Target, a bacterial phosphoribosyl-AMP cyclohydrolase: MNALKWNEDGLIPAIVQDAETGDVLMMAWMNESAFKKTLETGQTYFYSRSRRQEWHKGGTSGHVQHVESIWVDCDADVVLIKARQVGGACHEGYRSCFFRRVDSDGAFEISSKPIFDSGEVYGKPGPTPNPSKGSGELPSS

Starting design, a 74-residue minibinder: NNESKEERKERLKARVIAILNSEDDSALARLVALIKSLGLPEEQQGILIDIAEIVLFGEYDGSIEAIFAAIDAQ

Predicted structure:
């Protein structure tokens, strides 16, 4: 009998991969209810740890992630969801949450085009790079 | 009553910040209602709603600058 391994908070990490391009789009957490809703609806549901709230990714905008297949890792403690994403802006307007590449010095650099660039649309200058590299944004261990 | 355009933009920005700092379960719905009140083209509105969702739920420090830029364009 095969079962998912939920952590001590009742959560499992979920990686979302674009079924068409192969790009990893995001990583989020699911509780059992969100996982069941994902299976039942064919659209991704997650659990926000910071808000302690289940959420339907793109459910309000219509920019949902349509599940093509769900895979588990070898220990069944991580799920991989291959999905077709409709639009799907991440923060800063990117299609994938992984829009920054870490270079050999550990600094972050943007490597993608956003779906939506508020500076170009509204005449605002593009985001000013943080003069300190993303030192405060990464966990040390 | 007779709020200037600039006063309205500042009020809307203050509401965005208050919603983001709130802990109530209606935060997304209130932020979406505010975004919809801007009268933007539907594709652009949907993108801002996606940004609002990720800022609220995605467990990342997010930027609200796109929402503020939309308010400023009013």

The site includes the target's strand residues Ser48, Gln53 and Trp55, loop residues Arg51, Lys57 and His63, helical Thr60 and Ser61, and the loop from Gly88 to Gly93. The binder meets it mainly through helix 3, from Ile49 to Phe57, while the loop backbone at Ser22 and Asp24 hydrogen-bonds to target Arg51. All structures and mutation effects here are computed predictions, not measurements. Each variant is made from the incumbent, the best design so far, and compared with it.

The first variant is I51T. Binder Ile51, on helix 3, only grazes target Ala89, Cys90 and Gly93. Predicted effect of I51T on binding: a probable wash. Thr51 rests against target His91 and hydrogen-bonds to the backbone of Glu92, while binder Ile54 loses touch with target Lys57. Gain and loss may cancel. The starting design remains the incumbent.

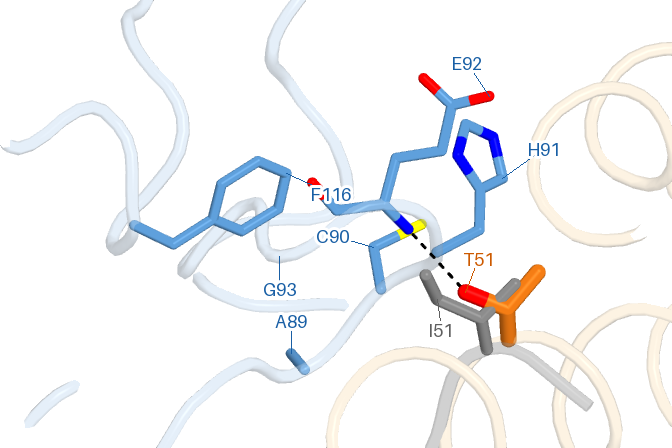
I51T beside target Ala89 to Gly93 and Phe116, with the old side chain gray, the new one orange and target residues blue. Throughout, dashed lines are the polar contacts of just the one model drawn; the text counts only contacts that most of the models share.

Next is D50I. Binder Asp50, on helix 3, hydrogen-bonds to target Ser61 and His63 and lies against Ala89. Summary for D50I: a large predicted setback. No reliable bound arrangement emerges, so there are no new contacts to read. Isoleucine cannot accept the carboxylate's hydrogen bonds, which probably help locate the helix. The mutation is dropped.

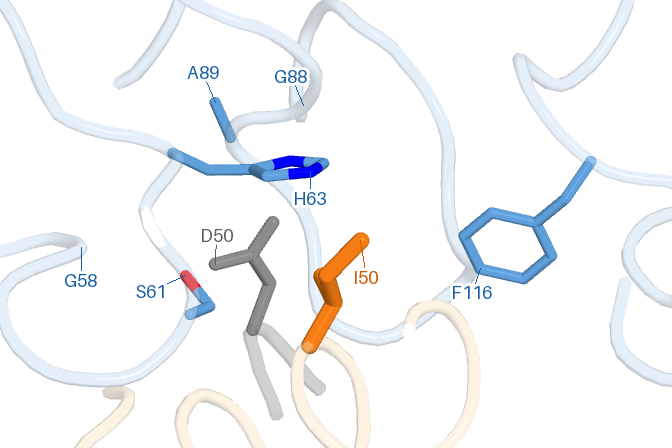
D50I with target Ser61, His63, Gly88 and Ala89.

Let's talk about I54M. Binder Ile54, on helix 3, sits among target Trp55, Lys57, Cys90 and His91. The mutation is predicted to help binding. Met54 keeps those partners and reaches target Met26, and binder Asp50 and Ile51 gain contacts along the target's Gly88 to Gly93 loop. A longer, unbranched side chain plausibly fills this pocket better and lets the helix settle. I54M is carried forward.

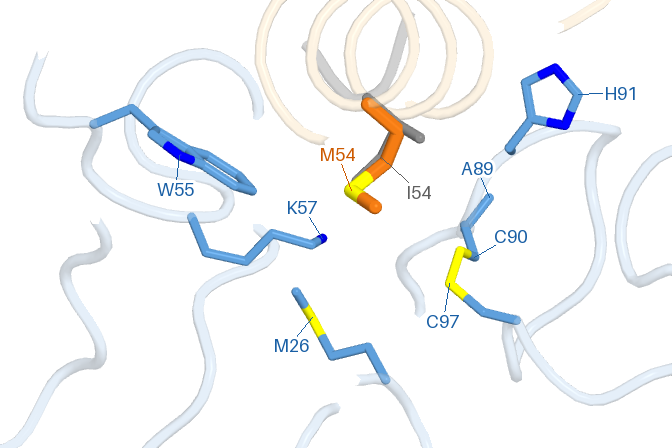
I54M among target Met26, Trp55, Lys57, Cys90 and His91.

K5H/F57I changes binder helices 1 and 3. Lys5 has no lasting target contact, whereas Phe57 nestles among target Ser48, Arg51, Gln53 and Trp55, its backbone hydrogen-bonded to Ser48. Modelling K5H/F57I suggests far poorer binding. The binder can no longer be placed with confidence. Replacing a flat ring with a short, branched side chain is the likelier cause, though the pair does not isolate it. Neither mutation is kept.

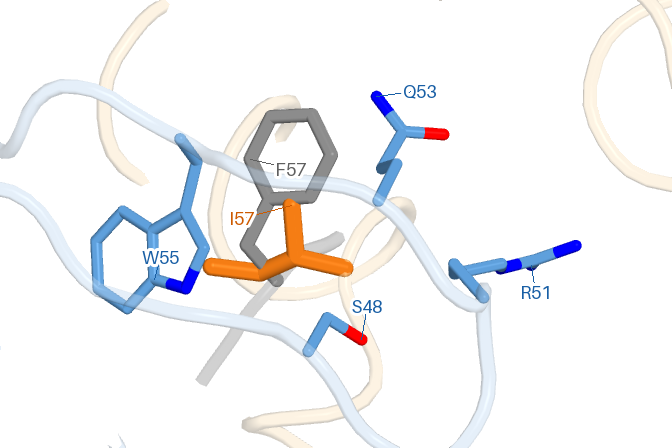
F57I with target Ser48, Arg51, Gln53 and Trp55.

In A18I/Y60K, binder Ala18 on helix 1 starts without a steady partner, and loop residue Tyr60 leans on target His91 and Cys97. Comment on A18I/Y60K: seems to help predicted binding. Ile18 meets Ser135 in the target's C-terminal tail, and binder Ile17 picks up Pro129, while Lys60 holds no contact. The backbones of binder Leu20 and Met54 gain hydrogen bonds to target Arg51 and His91, respectively. Extra nonpolar surface may suit the proline-rich tail, but either mutation could be responsible. Both enter the incumbent.

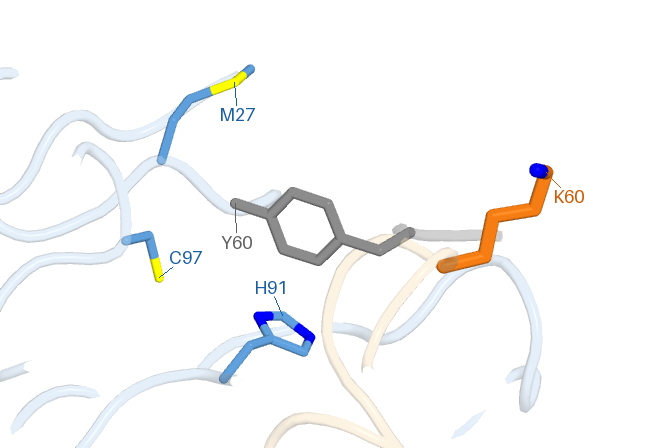
Y60K with target Met27, His91 and Cys97.

M54H/E65Q follows. Binder Met54 now touches target Met26, Lys57, Cys90 and His91, and Glu65 on helix 4 touches target Pro125. M54H/E65Q on the target, as modelled: probable impairment. His54 occupies the same pocket and Gln65 brushes target Ser118, but the binder shifts, parting its Ile17 from target Pro129 and its Gln44 from Tyr122. A rigid, polar ring may fit the pocket less comfortably than methionine, although Gln65 could contribute. The incumbent stands.

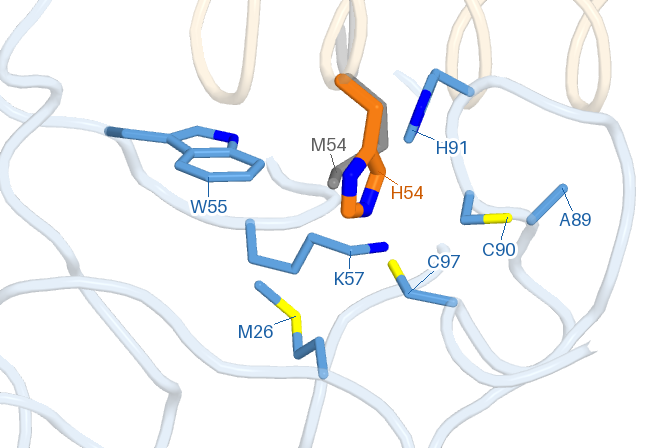
M54H among target Met26, Trp55, Lys57, Cys90 and His91.

F57M alone replaces the binder ring lying against target Ser48, Arg51, Gln53 and Trp55. Summary for F57M: a predicted setback. Met57 retains those neighbours and the backbone hydrogen bond, yet the binder moves and loses contacts with target Tyr122 and Pro129. A flexible chain can apparently reach the same residues without bracing against arginine and tryptophan as an aromatic face does. Phe57 stays.

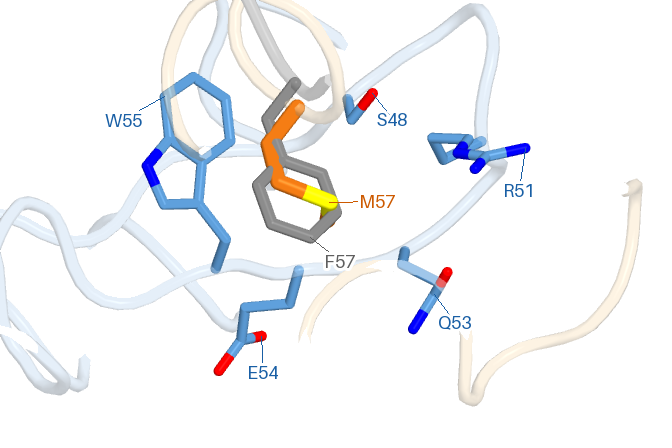
F57M with target Ser48, Arg51, Gln53 and Trp55.

Consider I19E/Q44L/E59Y/A66T. Binder Ile19 (helix 1) grazes target Arg51, and Gln44 (helix 3) touches target Phe116 and hydrogen-bonds to Tyr122. Binder Glu59 (loop) forms a salt bridge with target Arg49, and Ala66 (helix 4) skims target Ser118 and Tyr122. The set is predicted to hurt binding. Glu19 has no steady partner, Leu44 keeps only Phe116, and Tyr59 just reaches target His91. Thr66 hydrogen-bonds to target Glu92 and binder Asp72 pairs with target Lys124, but in the shifted complex these gains seem not to repay the lost polar links. The set is dropped.

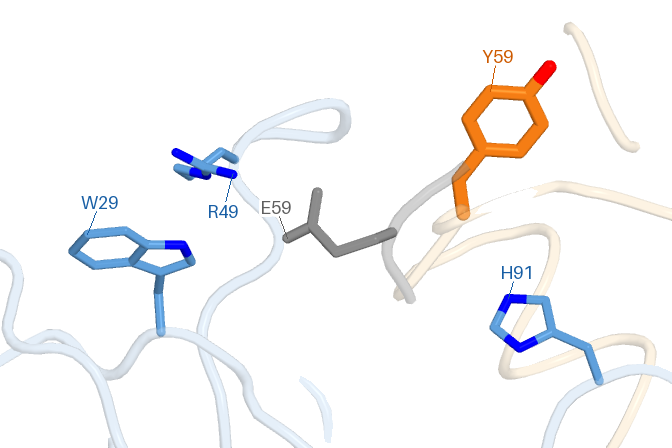
E59Y with target Trp29, Arg49 and His91.

L40Y/E59L alters two binder loop residues: Leu40, in light contact with target Tyr122, and Glu59, paired with target Arg49. Modelling L40Y/E59L suggests poorer binding. Tyr40 lies against target Tyr122 and Pro125, Leu59 finds no partner, and the binder shifts, costing its Gln44 the hydrogen bond to Tyr122. Either the bulkier ring or the missing salt bridge could be the cause. The incumbent is unchanged.

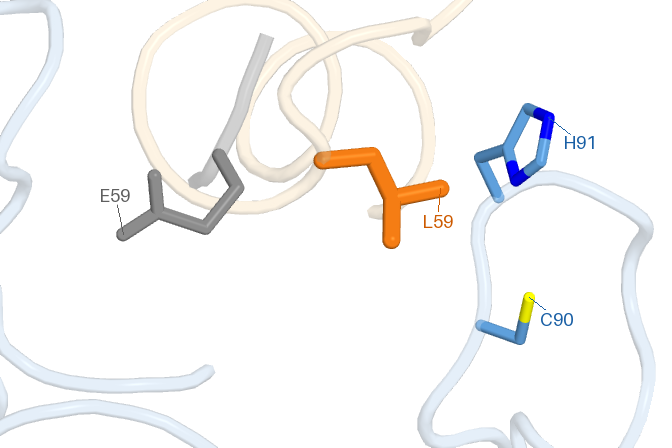
E59L near target Cys90 and His91, with the old binder laid onto the new pose.

M54S/F57L changes the binder's methionine between target Met26 and His91 together with its phenylalanine beside target Arg51 and Trp55. Comment on M54S/F57L: seems to hurt predicted binding. Ser54 touches only His91, while Leu57 keeps the ring's partners. Serine probably leaves the pocket underfilled, and F57M has already suggested that keeping the same partners at 57 is not enough. Both are discarded.

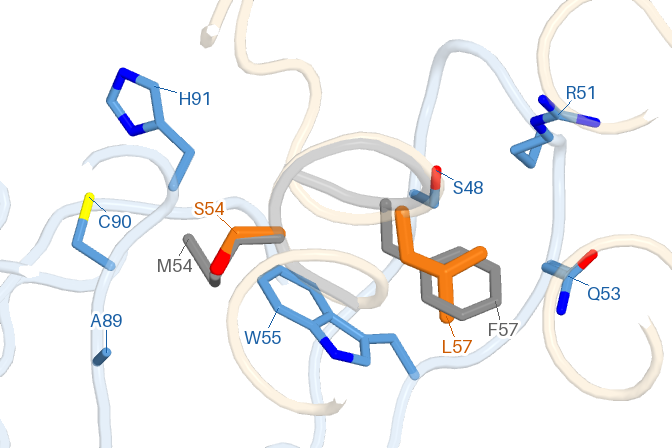
M54S/F57L with target Ser48, Arg51, Trp55, Cys90 and His91.

Next comes D25T/L28F/Q44H/E53Q. Binder loop residue Asp25 contacts target Gln53, partly by a backbone hydrogen bond, and Leu28 on helix 2 grazes target Thr60. On binder helix 3, Gln44 engages target Phe116 and Tyr122, while Glu53 rests on target Trp55, salt-bridges Lys57 and hydrogen-bonds to the Gly58 backbone. Predicted effect of this set: probable improvement.

Thr25 keeps the old contacts, Phe28 settles onto Thr60, and His44 preserves the hydrogen bond to Tyr122. Binder Gln53 gives up the salt bridge but bonds to the backbones of both target His56 and Gly58, plausibly because an amide can donate hydrogen bonds as well as accept them. That and the fuller packing at 28 are reasonable explanations, though neither is isolated. All four join the incumbent.

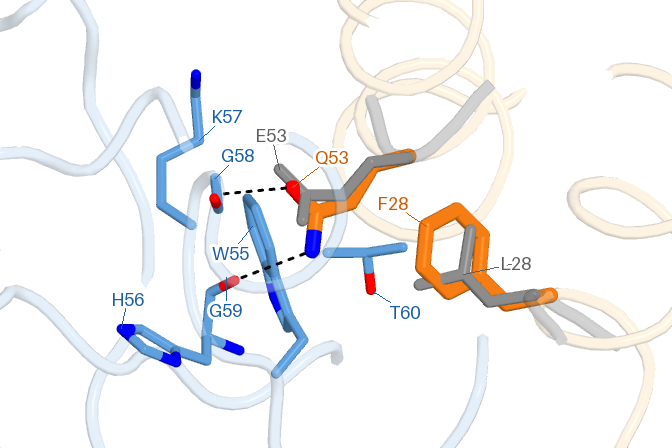
E53Q and L28F along target Trp55 to Thr60.

E23D shortens a binder loop residue that only brushes target Arg51. Summary for E23D: a neutral change in predicted binding. Asp23 offers the same charge and the same glancing contact, which is probably why little happens. Glu23 is retained.

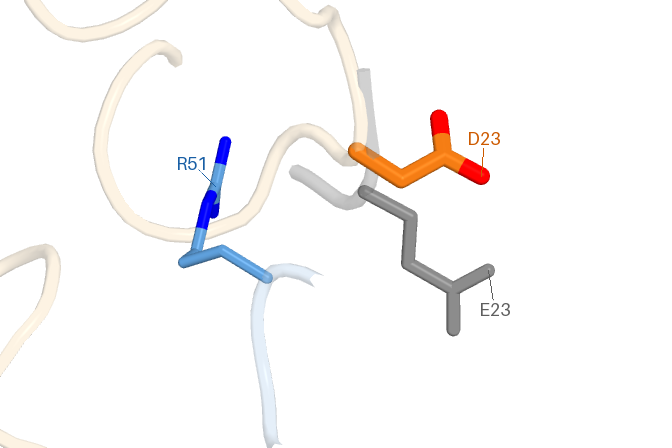
E23D beside target Arg51.

Let's turn to Q53F/A69Y. Binder Gln53 lies on target Trp55 and bonds to the His56 and Gly58 backbones, and Ala69 on helix 4 sits against target Tyr122 and Pro125. The pair is predicted to hurt binding badly. Phe53 keeps Trp55 but forfeits the hydrogen bonds. Tyr69 spreads over target Ser118, Gly119, Tyr122 and Lys124, and the binder shifts, with helix 1 losing contacts to target Pro129 and Pro131. Lost polar anchoring, crowding at 69, or both may be responsible. The pair is dropped.

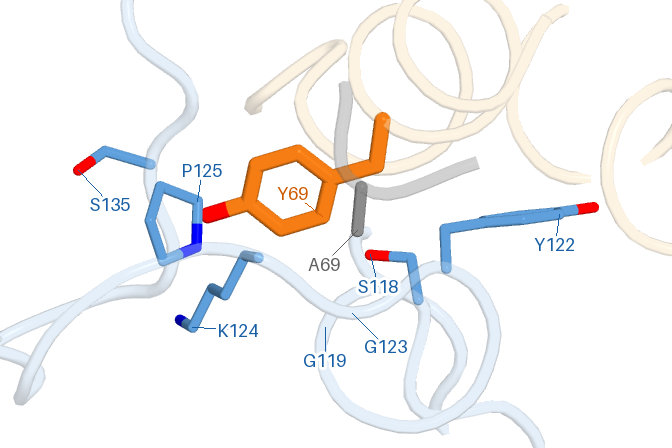
A69Y with target Ser118, Gly119, Tyr122, Lys124 and Pro125.

F68L replaces a ring on binder helix 4 that touches target Pro125 and Thr128. Modelling F68L suggests essentially unchanged binding. Leu68 makes no steady contact and binder Ile17 loses target Pro129, while binder Glu59 gains target Ser48. The contacts do not readily explain the tie, unless these tail contacts are individually worth little. The incumbent keeps Phe68.

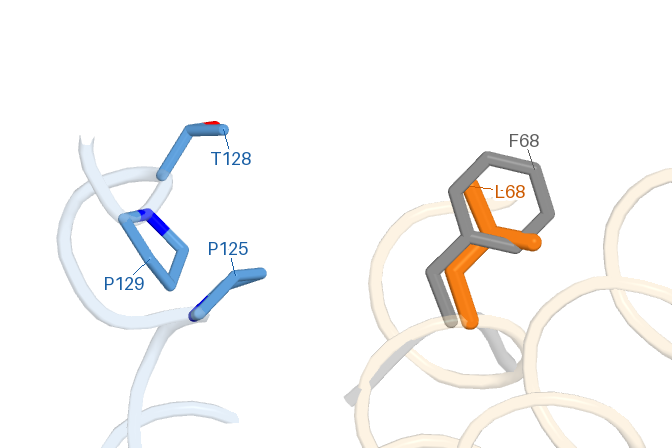
F68L with target Pro125, Thr128 and Pro129.

In S22A/D50V, binder Ser22 starts with a backbone hydrogen bond to target Arg51, and Asp50 bonds to target Ser61, His63 and the Ala89 backbone. Comment on S22A/D50V: seems to hurt predicted binding severely. Ala22 preserves its backbone bond, whereas Val50 merely rests against target Lys57 and His63. As with D50I, losing the aspartate's hydrogen bonds is the likely reason. Neither mutation is kept.

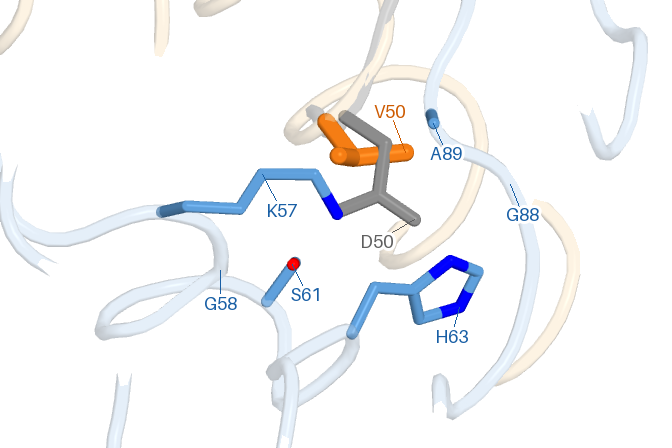
D50V with target Lys57, Ser61, His63 and Ala89.

I17E/S22G/E23D/E59W involves binder helix 1 and two loops. Ile17 lies on target Pro129 and Pro131, Ser22 bonds to target Arg51, Glu23 grazes that arginine, and Glu59 by now has no steady partner. This set on the target, as modelled: probable impairment. Glu17 and Asp23 hold no contacts, Gly22 only skims Arg51, and Trp59 reaches target His91. The binder shifts, and its Asp24 also releases Arg51. A charge facing the prolines and a loop loosened by glycine are both plausible causes. The incumbent stands.

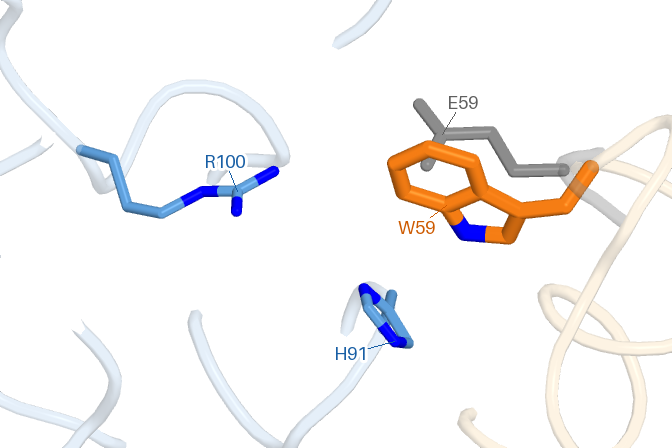
E59W with target His91 and Arg100.

The best design overall carries A18I/D25T/L28F/Q44H/E53Q/I54M/Y60K. Its interface is confidently modelled, and it is predicted to bind far better than the start.

Final sequence: NNESKEERKERLKARVIIILNSEDTSAFARLVALIKSLGLPEEHQGILIDIAQMVLFGEKDGSIEAIFAAIDAQ

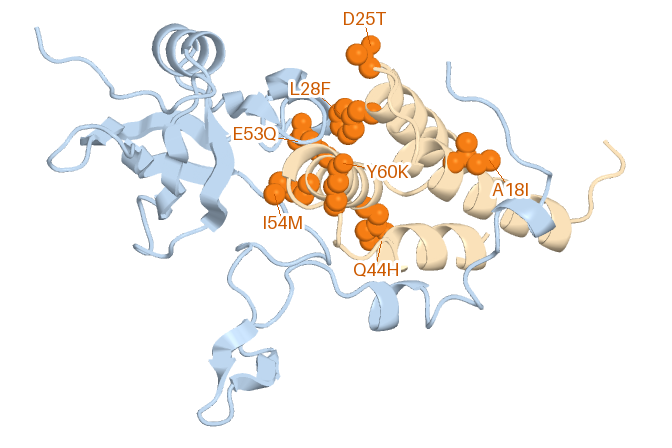
The final complex, with the target pale blue, the binder pale orange and side chains that differ from the start as orange spheres.

The predictions favor a binder anchored by helix 3, and single mutations give the clearest evidence at three positions. Position 50 calls for aspartate, hydrogen-bonded to target Ser61, His63 and Ala89. Position 54 does best with a long, flexible, nonpolar methionine among target Trp55, Lys57, Cys90 and His91. Position 57 prefers the phenylalanine ring against target Arg51 and Trp55.

On the weaker evidence of combined mutations, they favor an amide at binder position 53 facing the target's His56 and Gly58 backbones, a hydrogen-bonding residue at 44 for target Tyr122, and a ring at 28 over target Thr60. They also favor nonpolar side chains at binder 17 and 18 along the proline-rich tail, and a loop at 22 to 25 whose backbone meets target Arg51 and Gln53. Binder positions 23, 51 and 68 tolerate the substitutions tried.

The predictions argue most clearly against branched hydrophobic residues at 50 and nonaromatic ones at 57. Serine or histidine at 54, phenylalanine at 53, bulk at 69, a charge at 17 and large hydrophobic residues at 59 also warrant caution, though each appears only alongside other changes. New contacts at the rim are not expected to make up for disturbing the central hydrogen bonds and packing.